Student: The target is the DUF3224 domain-containing protein from Jaapia argillacea MUCL 33604: MPSIYTSTVMNKWDEDQTIEDTPRVTPAHAIFDLPEVKGKTATELIMSHLPDGNAAYVYAETITAEDFDGKKGSFIVQGSGIWDGKEHKATGTFEVVEGSGTGELKGIKGKGFSENTPKHGYRFEVTF

The starting nanobody, numbered sequentially, is: EVQLVESGGGLVQAGGSLRLSCVASGIIIKDHLLAWYRQPPGNERDWVATIFVRNKNYADSVKGRFTVSRDNAKNTLYLQMNSLEPEDTATYYCWDYFTDIWGQGTLVTVSS

The predicted pose of the binder on its target:
């Protein structure tokens, strides 16, 4: 079954700056551009920052795409990951929220991964 | 179109201080993850410090001596280096995680 890949390109990151201590929990709002699917995200994260510069996070995000394997529409994923503060790498997994697909992406379900090869991006393993 | 230009390197005696600058163009650094790396002569490039929003992180070898900061109005990243040691001799580079763009580097030489 073919997998779909897109790099992620930071468009916006807006994290709560009123909490400075570590360890800390901070909400963040982000937008990533997804060039390979001609899309973008609207992402809500809860960041858990550790004193050593590493972090763990959970998130939910709407992905809107003009070309997701030739299909136009949107869907929601929920996931979690680890940020390695020394290697500057984010790795994690996410699942499609069943019932969230719109347009040509109706019925999308499955999972995906946050990867760093060749660059940070998402690899999707989904069905329609 | 994205460019990072370091400056402020030079020759300094051990125990001294320097401040490096990295001026960015083609990006607005406020929301970018930016880092300093250094490459000692004959060695690989080593991570030094990172700034992302309010989060700052340092390699163990520089904690307490180096401070990363930025000035959003000047679109400039800084590295304040205090209590310099000969082992800090290296070419220092700034790097933007999201664009994967590096500066050309600025040489710091710490004499004993």
């Amino acid at each position: 079954m073919p997998s779909i890949y897109t790099s992620t390109v930071m468009n916006k990151w807006d994290e709560d700056q009123t909490i400075e201590d570590t360890p800390r929990v901070t909400p963040a709002h982000a937008i990533f551009d997804l060039p390979e699917v001609k899309g973008k995200t609207a992402t809500e994260l809860i960041m858990s920052h550790l004193p050593d510069g590493n972090a763990a996070y959970v998130y939910a995000e709407t992905i809107t795409a003009e070309d997701f394997d030739g299909k136009k529409g949107s869907f929601i994923v929920q996931g979690s990951g680890i940020w390695d503060g020394k290697e500057h790498k984010a790795t994690g997994t996410f699942e499609v929220v069943e019932g969230s697909g719109t347009g040509e992406l109706k019925g999308i379900k499955g999972k995906g991964f946050s990867e760093n090869t060749p660059k940070h991006g998402y690899r999707f393993e989904v069905t329609f | 179109e994205v460019q990072l230009v370091e400056s402020g390197g030079g020759l300094v005696q051990a125990g001294g201080s320097l401040r490096l600058s990295c001026v960015a163009s083609g990006i607005i650094i406020k929301d970018h993850l930016l880092a300093w790396y250094r490459q000692p002569p004959g060695n690989e490039r080593d991570w030094v410090a990172t700034i992302f929003v309010r989060n700052k992180n340092y390699a163990d070898s520089v904690k307490g001596r180096f401070t990363v900061s930025r000035d959003n109005a000047k679109n400039t990243l800084y590295l304040q280096m205090n209590s310099l040691e000969p082992e800090d001799t290296a070419t220092y580079y700034c790097w933007d995680y999201f664009t994967d763009i590096w500066g050309q580097g600025t040489l710091v030489t710490v004499s004993s």

Tutor: Structures and outcomes here are computed rather than measured, so every effect on binding is a plausible guess.

Student: What does R to I at position 54 of the binder do?

Tutor: It is predicted to be neutral, so the starting sequence remains the baseline. In CDR2, R54 hydrogen bonds to the target's Q17 backbone and forms a salt bridge with E20. Isoleucine gives up both but lies against target Q17, I19, E20 and R24, and this broader packing may compensate.

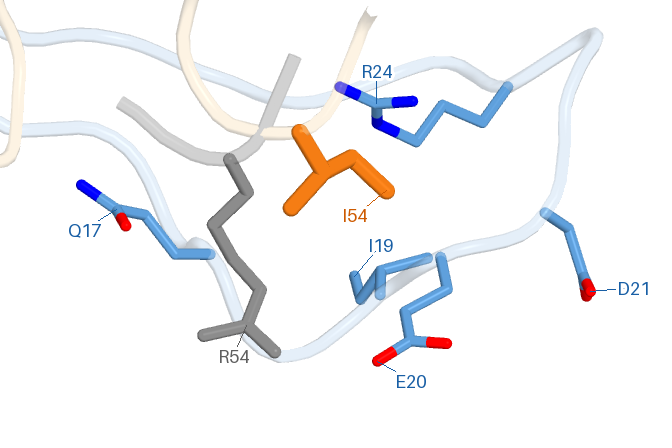
R to I at position 54, with the old side chain gray, the new one orange, and target residues including Q17, I19, E20 and R24 blue. Dashes in these pictures mark polar contacts in a single prediction; the text goes by what most predictions agree on, which may be fewer bonds.

Student: And D to G at position 31 with N to V at position 55?

Tutor: The calculation strongly disfavors this design. D31 in CDR1 only grazes target M10 and W13, while N55 in CDR2 hydrogen bonds to target R24 and touches H49. No reliable binding arrangement emerges. Valine's side chain cannot make that bond, and glycine may loosen CDR1, so either could be responsible.

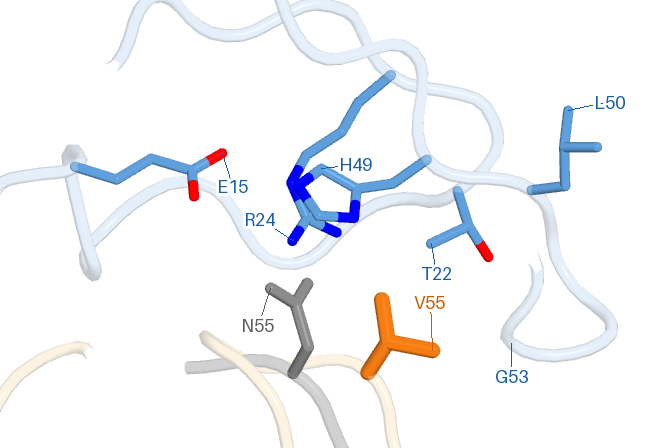
N to V at position 55, near target R24 and H49.

Student: What about L to F at position 33 with F to L at position 98?

Tutor: That is predicted to be highly deleterious. L33 in CDR1 rests on target W83, and F98 in CDR3 on target M10. After the swap, the binder's placement is uncertain. Both side chains remain hydrophobic, which suggests that shape matters at one or both sites.

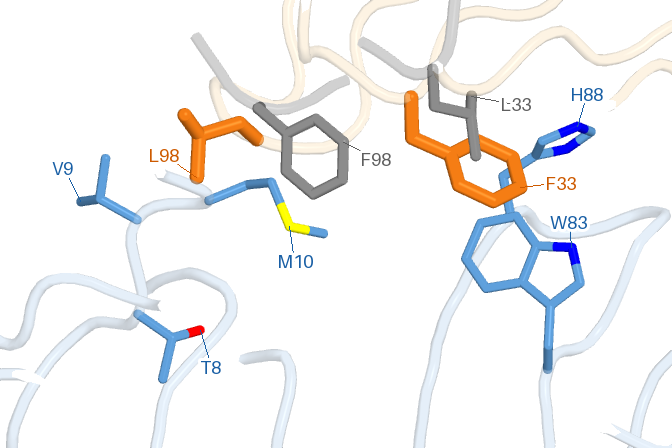
L to F at position 33 and F to L at position 98, near target M10, W83 and H88.

Student: How does V to R at position 53 fare?

Tutor: It is heavily disfavored. V53 in CDR2 sits against target Q17, whereas arginine yields no dependable complex. A long, charged side chain may be hard to accommodate there.

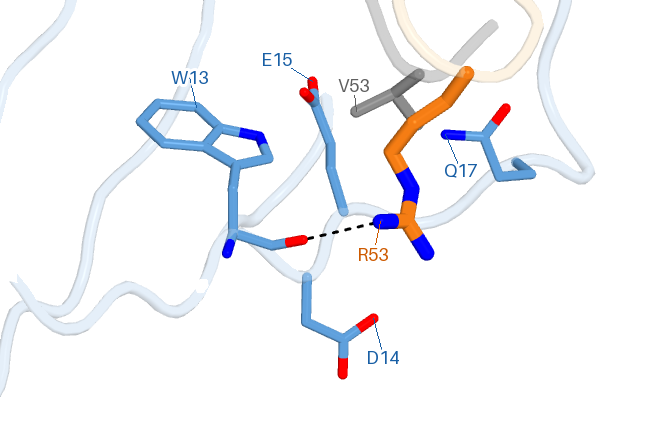
V to R at position 53, near target W13 and Q17.

Student: And V to K at position 53 with N to K at position 57?

Tutor: The prediction is again strongly deleterious. In the baseline, these CDR2 residues touch target Q17 and G53, respectively, but the lysine design has no trustworthy placement. Position 53 may again resist a long cation, though the second lysine could contribute.

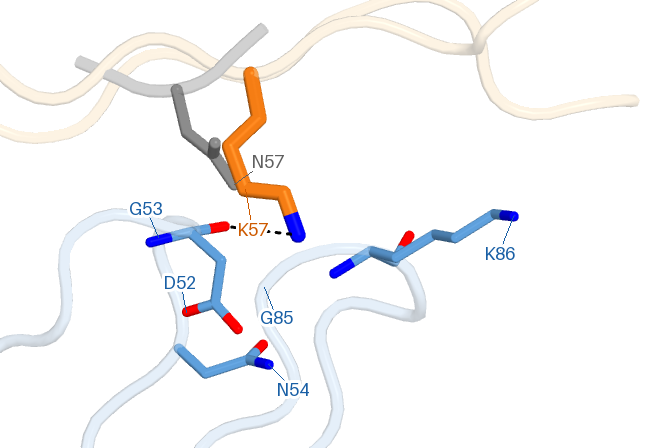
N to K at position 57, near target D52, G53 and K86.

Student: What happens with F to I at position 98?

Tutor: The calculation disfavors it. Phenylalanine leans on target M10, and with isoleucine the docking becomes uncertain. Perhaps a branched aliphatic side chain fits this spot poorly.

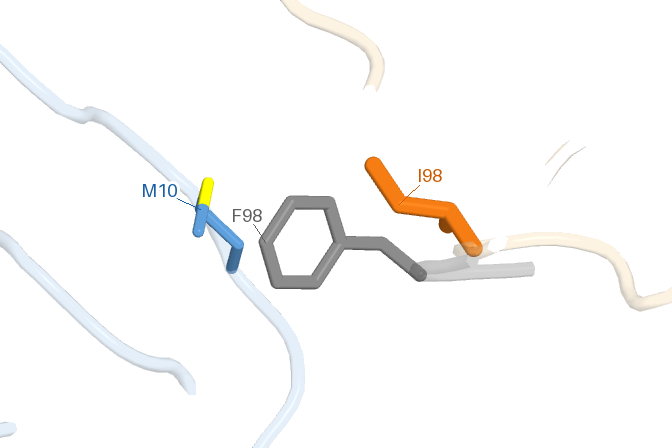
F to I at position 98, beside target M10.

Student: What about N to D at position 55 with F to W at position 98?

Tutor: This design is predicted to be beneficial and becomes the baseline. D55 forms a salt bridge with target R24, replacing asparagine's hydrogen bond and its contact with H49. W98 keeps target M10 and also reaches target F32. Charge pairing and the larger ring could each help, but their effects are not separated.

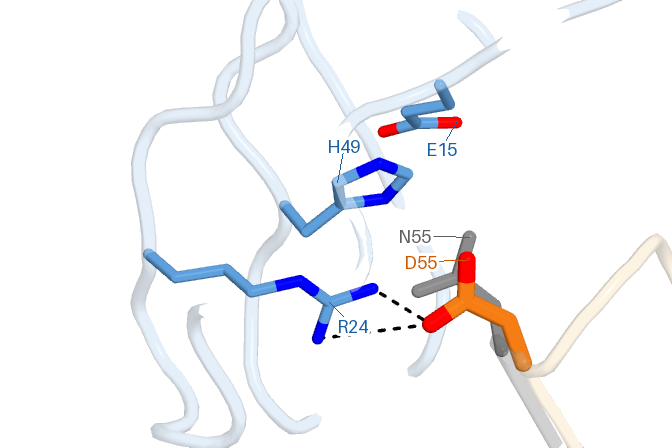
N to D at position 55, near target E15, R24 and H49.

Student: And Y to N at position 97?

Tutor: It is strongly disfavored. Y97 in CDR3 lies against the target's W83 and H88 rings, and asparagine leaves no convincing complex. A small amide probably cannot replace that aromatic surface.

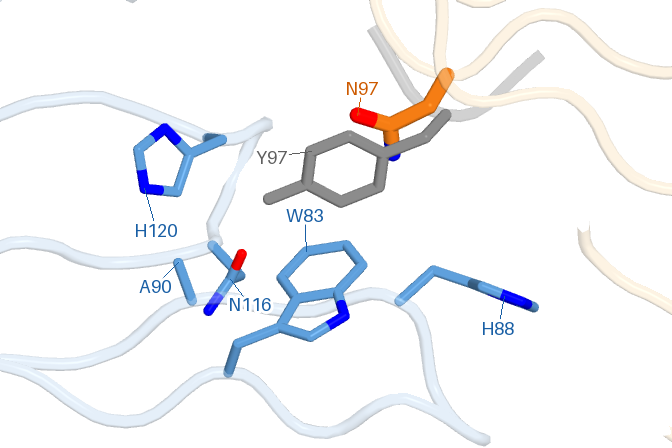
Y to N at position 97, near target W83 and H88.

Student: What does W to N at position 98 do?

Tutor: The calculation favors it, so N98 joins D55 in the baseline. Asparagine gives up tryptophan's contact with target F32, but still touches M10 and adds a hydrogen bond to its backbone. A well-placed polar group seems more useful here than bulk.

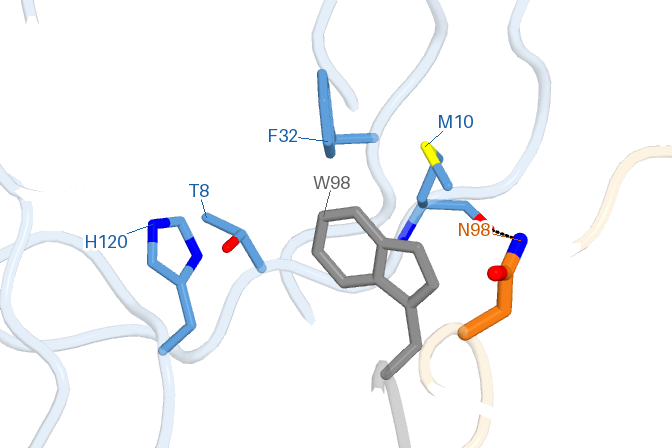
W to N at position 98, near target M10 and F32.

Student: How about R to A at position 54 with D to I at position 55?

Tutor: Together they are predicted to be neutral, and neither is kept. A54 still touches target Q17 and E20 but loses the bond to the Q17 backbone. I55 trades the salt bridge with target R24 for packing against H49. Meanwhile, the backbone of binder K30 gains a hydrogen bond to Q17, which may offset the losses.

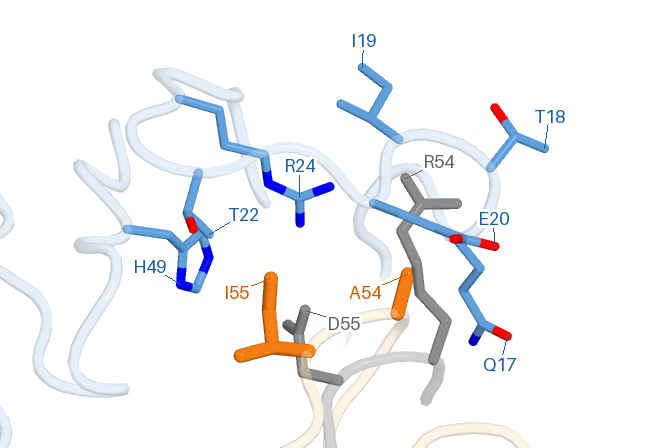
R to A at position 54 and D to I at position 55, near target Q17, E20, R24 and H49.

Student: And V to Y at position 53?

Tutor: That is disfavored. Tyrosine retains valine's contact with target Q17 and adds a hydrogen bond to the target's W13 backbone, so the contacts do not explain the result. As with arginine, size may be the difficulty.

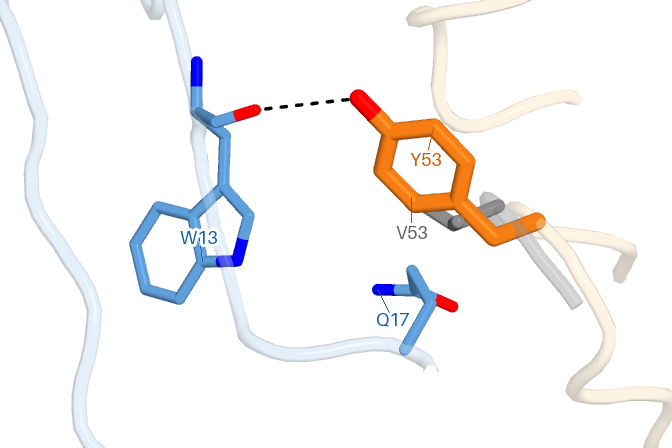
V to Y at position 53, near target W13 and Q17.

Student: What about F to Q at position 52 with Y to I at position 58?

Tutor: A large deleterious effect is predicted. Within CDR2, F52 covers target M10 and W13, while Y58 has no consistent target partner. The new design cannot be placed reliably. Losing the F52 ring is a plausible cause, although position 58 could matter to the nanobody's own structure.

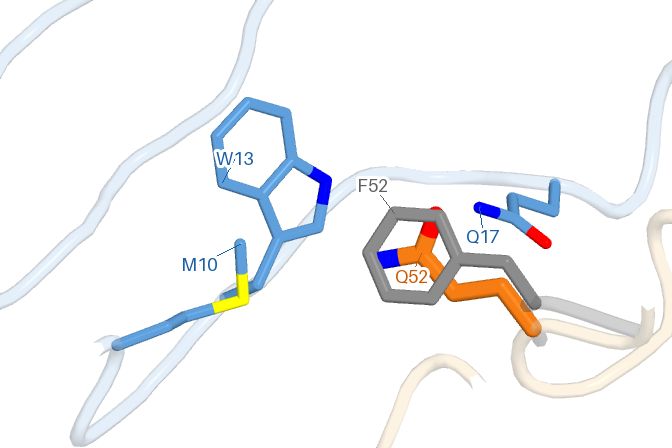
F to Q at position 52, near target M10, W13 and Q17.

Student: How does R to H at position 54 fare?

Tutor: It is predicted to be deleterious. Like arginine, histidine bonds to the target's Q17 backbone and touches Q17 and E20, so the contacts offer no clear reason.

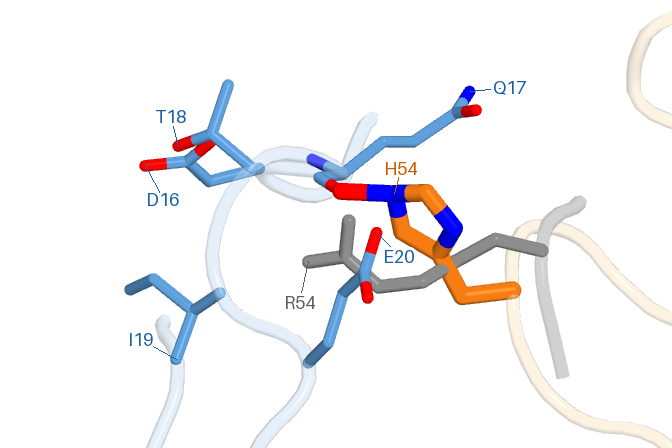
R to H at position 54, near target Q17 and E20.

Student: And R to K at position 54 with Y to D at position 97?

Tutor: The calculation heavily disfavors the pair. In the baseline, R54 meets target Q17 and E20, and Y97 spans target M10, W83 and H88. The new contacts are too uncertain to describe. Since lysine preserves the positive charge, I suspect the exchange of a ring for a carboxylate more.

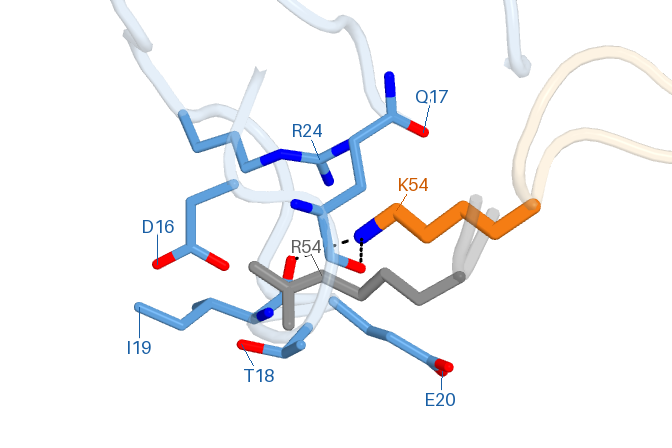
R to K at position 54, near target Q17 and E20.

Student: What about W to F at position 95 with Y to E at position 97?

Tutor: This is predicted to be very deleterious. Both original CDR3 rings press against target H88, and their replacements give no credible binding arrangement. Phenylalanine shrinks one ring, while glutamate puts a charge in place of the other, probably undermining the packing around that histidine.

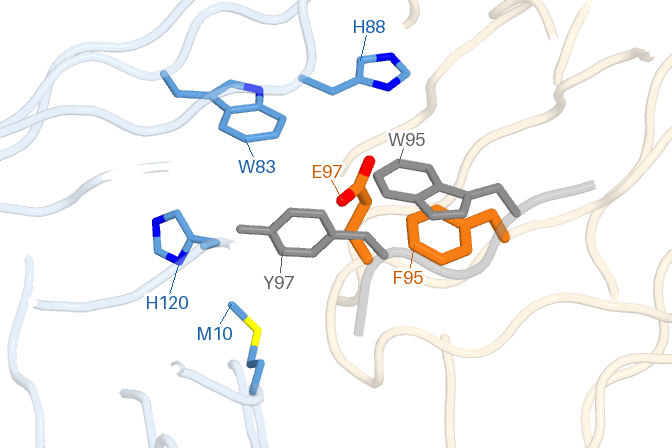
W to F at position 95 and Y to E at position 97, near target M10, W83 and H88.

Student: And A to V at position 35 with V to T at position 53?

Tutor: The pair is favored, and both substitutions enter the baseline. A35 in CDR1 hardly reaches target H88, whereas valine packs against it, although binder Y37 loses its own packing there. T53 keeps the contact with target Q17, offering valine's shape with a hydroxyl. Better filling beside H88 or a more polar neighbor for Q17 could explain the gain.

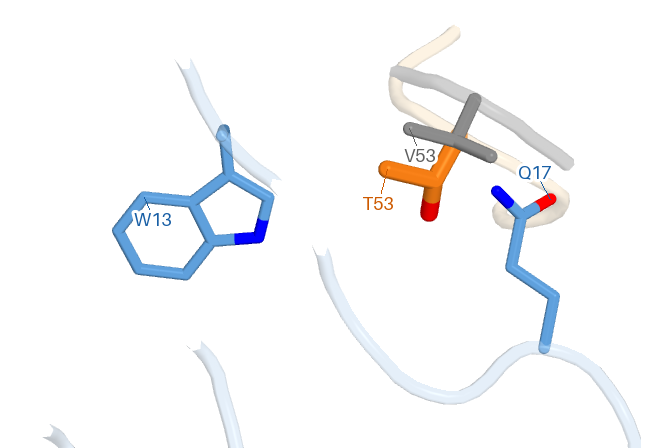
V to T at position 53, near target W13 and Q17.

Student: What happens with V to H at position 35 and F to V at position 52?

Tutor: They are strongly disfavored. V35 meets target H88 and F52 meets target M10 and W13, but the altered binder finds no dependable position. Histidine may crowd the first site, and valine may underfill the second.

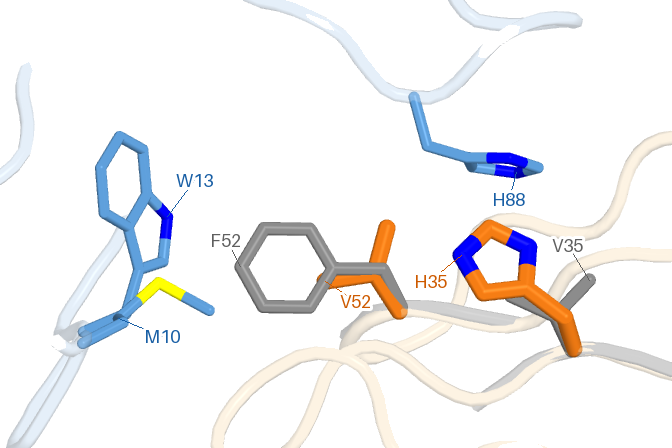
V to H at position 35 and F to V at position 52, laid onto the earlier design's pose near target M10, W13 and H88.

Student: How about T to S at position 50 with F to Y at position 52?

Tutor: The predicted effect is severely deleterious. In CDR2, serine preserves threonine's hydrogen bond to target H88. Y52 still touches target W13 and gains a hydrogen bond to it, but leaves M10. Binder Y97 also loses M10, and R54 loses its bond to the target's Q17 backbone. The added hydroxyl may shift the interface, though serine could share the blame.

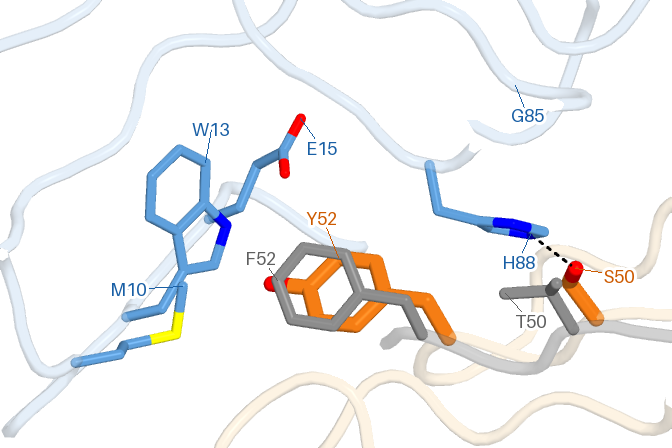
T to S at position 50 and F to Y at position 52, near target M10, W13 and H88.

Student: And N to Y at position 57 with N to D at position 98?

Tutor: The calculation disfavors this by a wide margin. Y57 settles against target D52 and G53, which asparagine only brushes, and binder D31 gains contacts with target K12 and W13. However, D98 touches target M10 without bonding to its backbone, and binder Y97 loses M10. Aspartate lacks asparagine's side-chain hydrogen bond donor, a loss that may outweigh the added contacts.

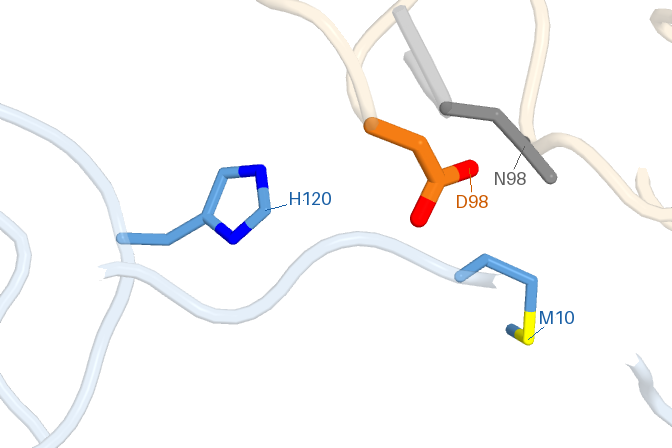
N to D at position 98, near target M10 and H120.

Student: Which design comes out best overall?

Tutor: The one combining A to V at position 35, V to T at position 53, N to D at position 55 and F to N at position 98. It is strongly favored over the start, and its interface is predicted with confidence.

Its sequence is: EVQLVESGGGLVQAGGSLRLSCVASGIIIKDHLLVWYRQPPGNERDWVATIFTRDKNYADSVKGRFTVSRDNAKNTLYLQMNSLEPEDTATYYCWDYNTDIWGQGTLVTVSS

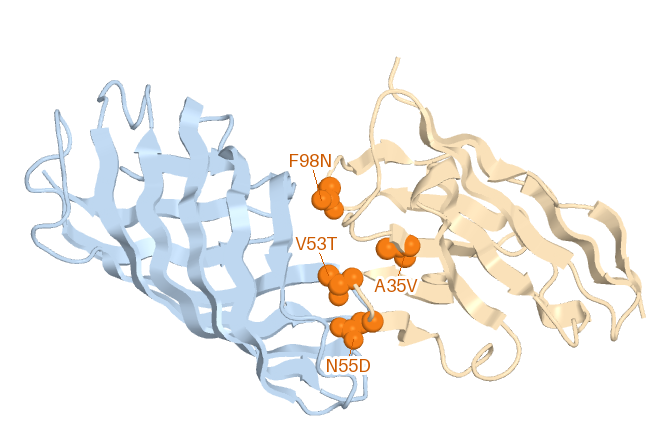
The final complex, with the target pale blue, the binder pale orange and side chains that differ from the start as orange spheres.

Student: So what does this target want from a binder?

Tutor: The predictions favor enclosing target H88, with packing from binder V35, W47 and W95 and hydrogen bonds from Y37 and T50. They also favor hydrophobic cover for target M10, W13 and W83, supplied by binder L33, F52 and Y97. At position 98, the preferred side chain is a small amide that bonds to the M10 backbone.

On the polar side, the favored design places compact T53 against target Q17 and pairs binder R54, D55 and D100 with target E20, R24 and K119, respectively. Positions 54 and 55 have some latitude, since certain nonpolar replacements are neutral, though histidine at 54 is disfavored.

The predictions argue against long or bulky residues at 53, branched aliphatic ones at 98, and losing the ring at 97. Replacing F52 or putting aspartate at 98 also looks risky, though that evidence comes only from paired substitutions.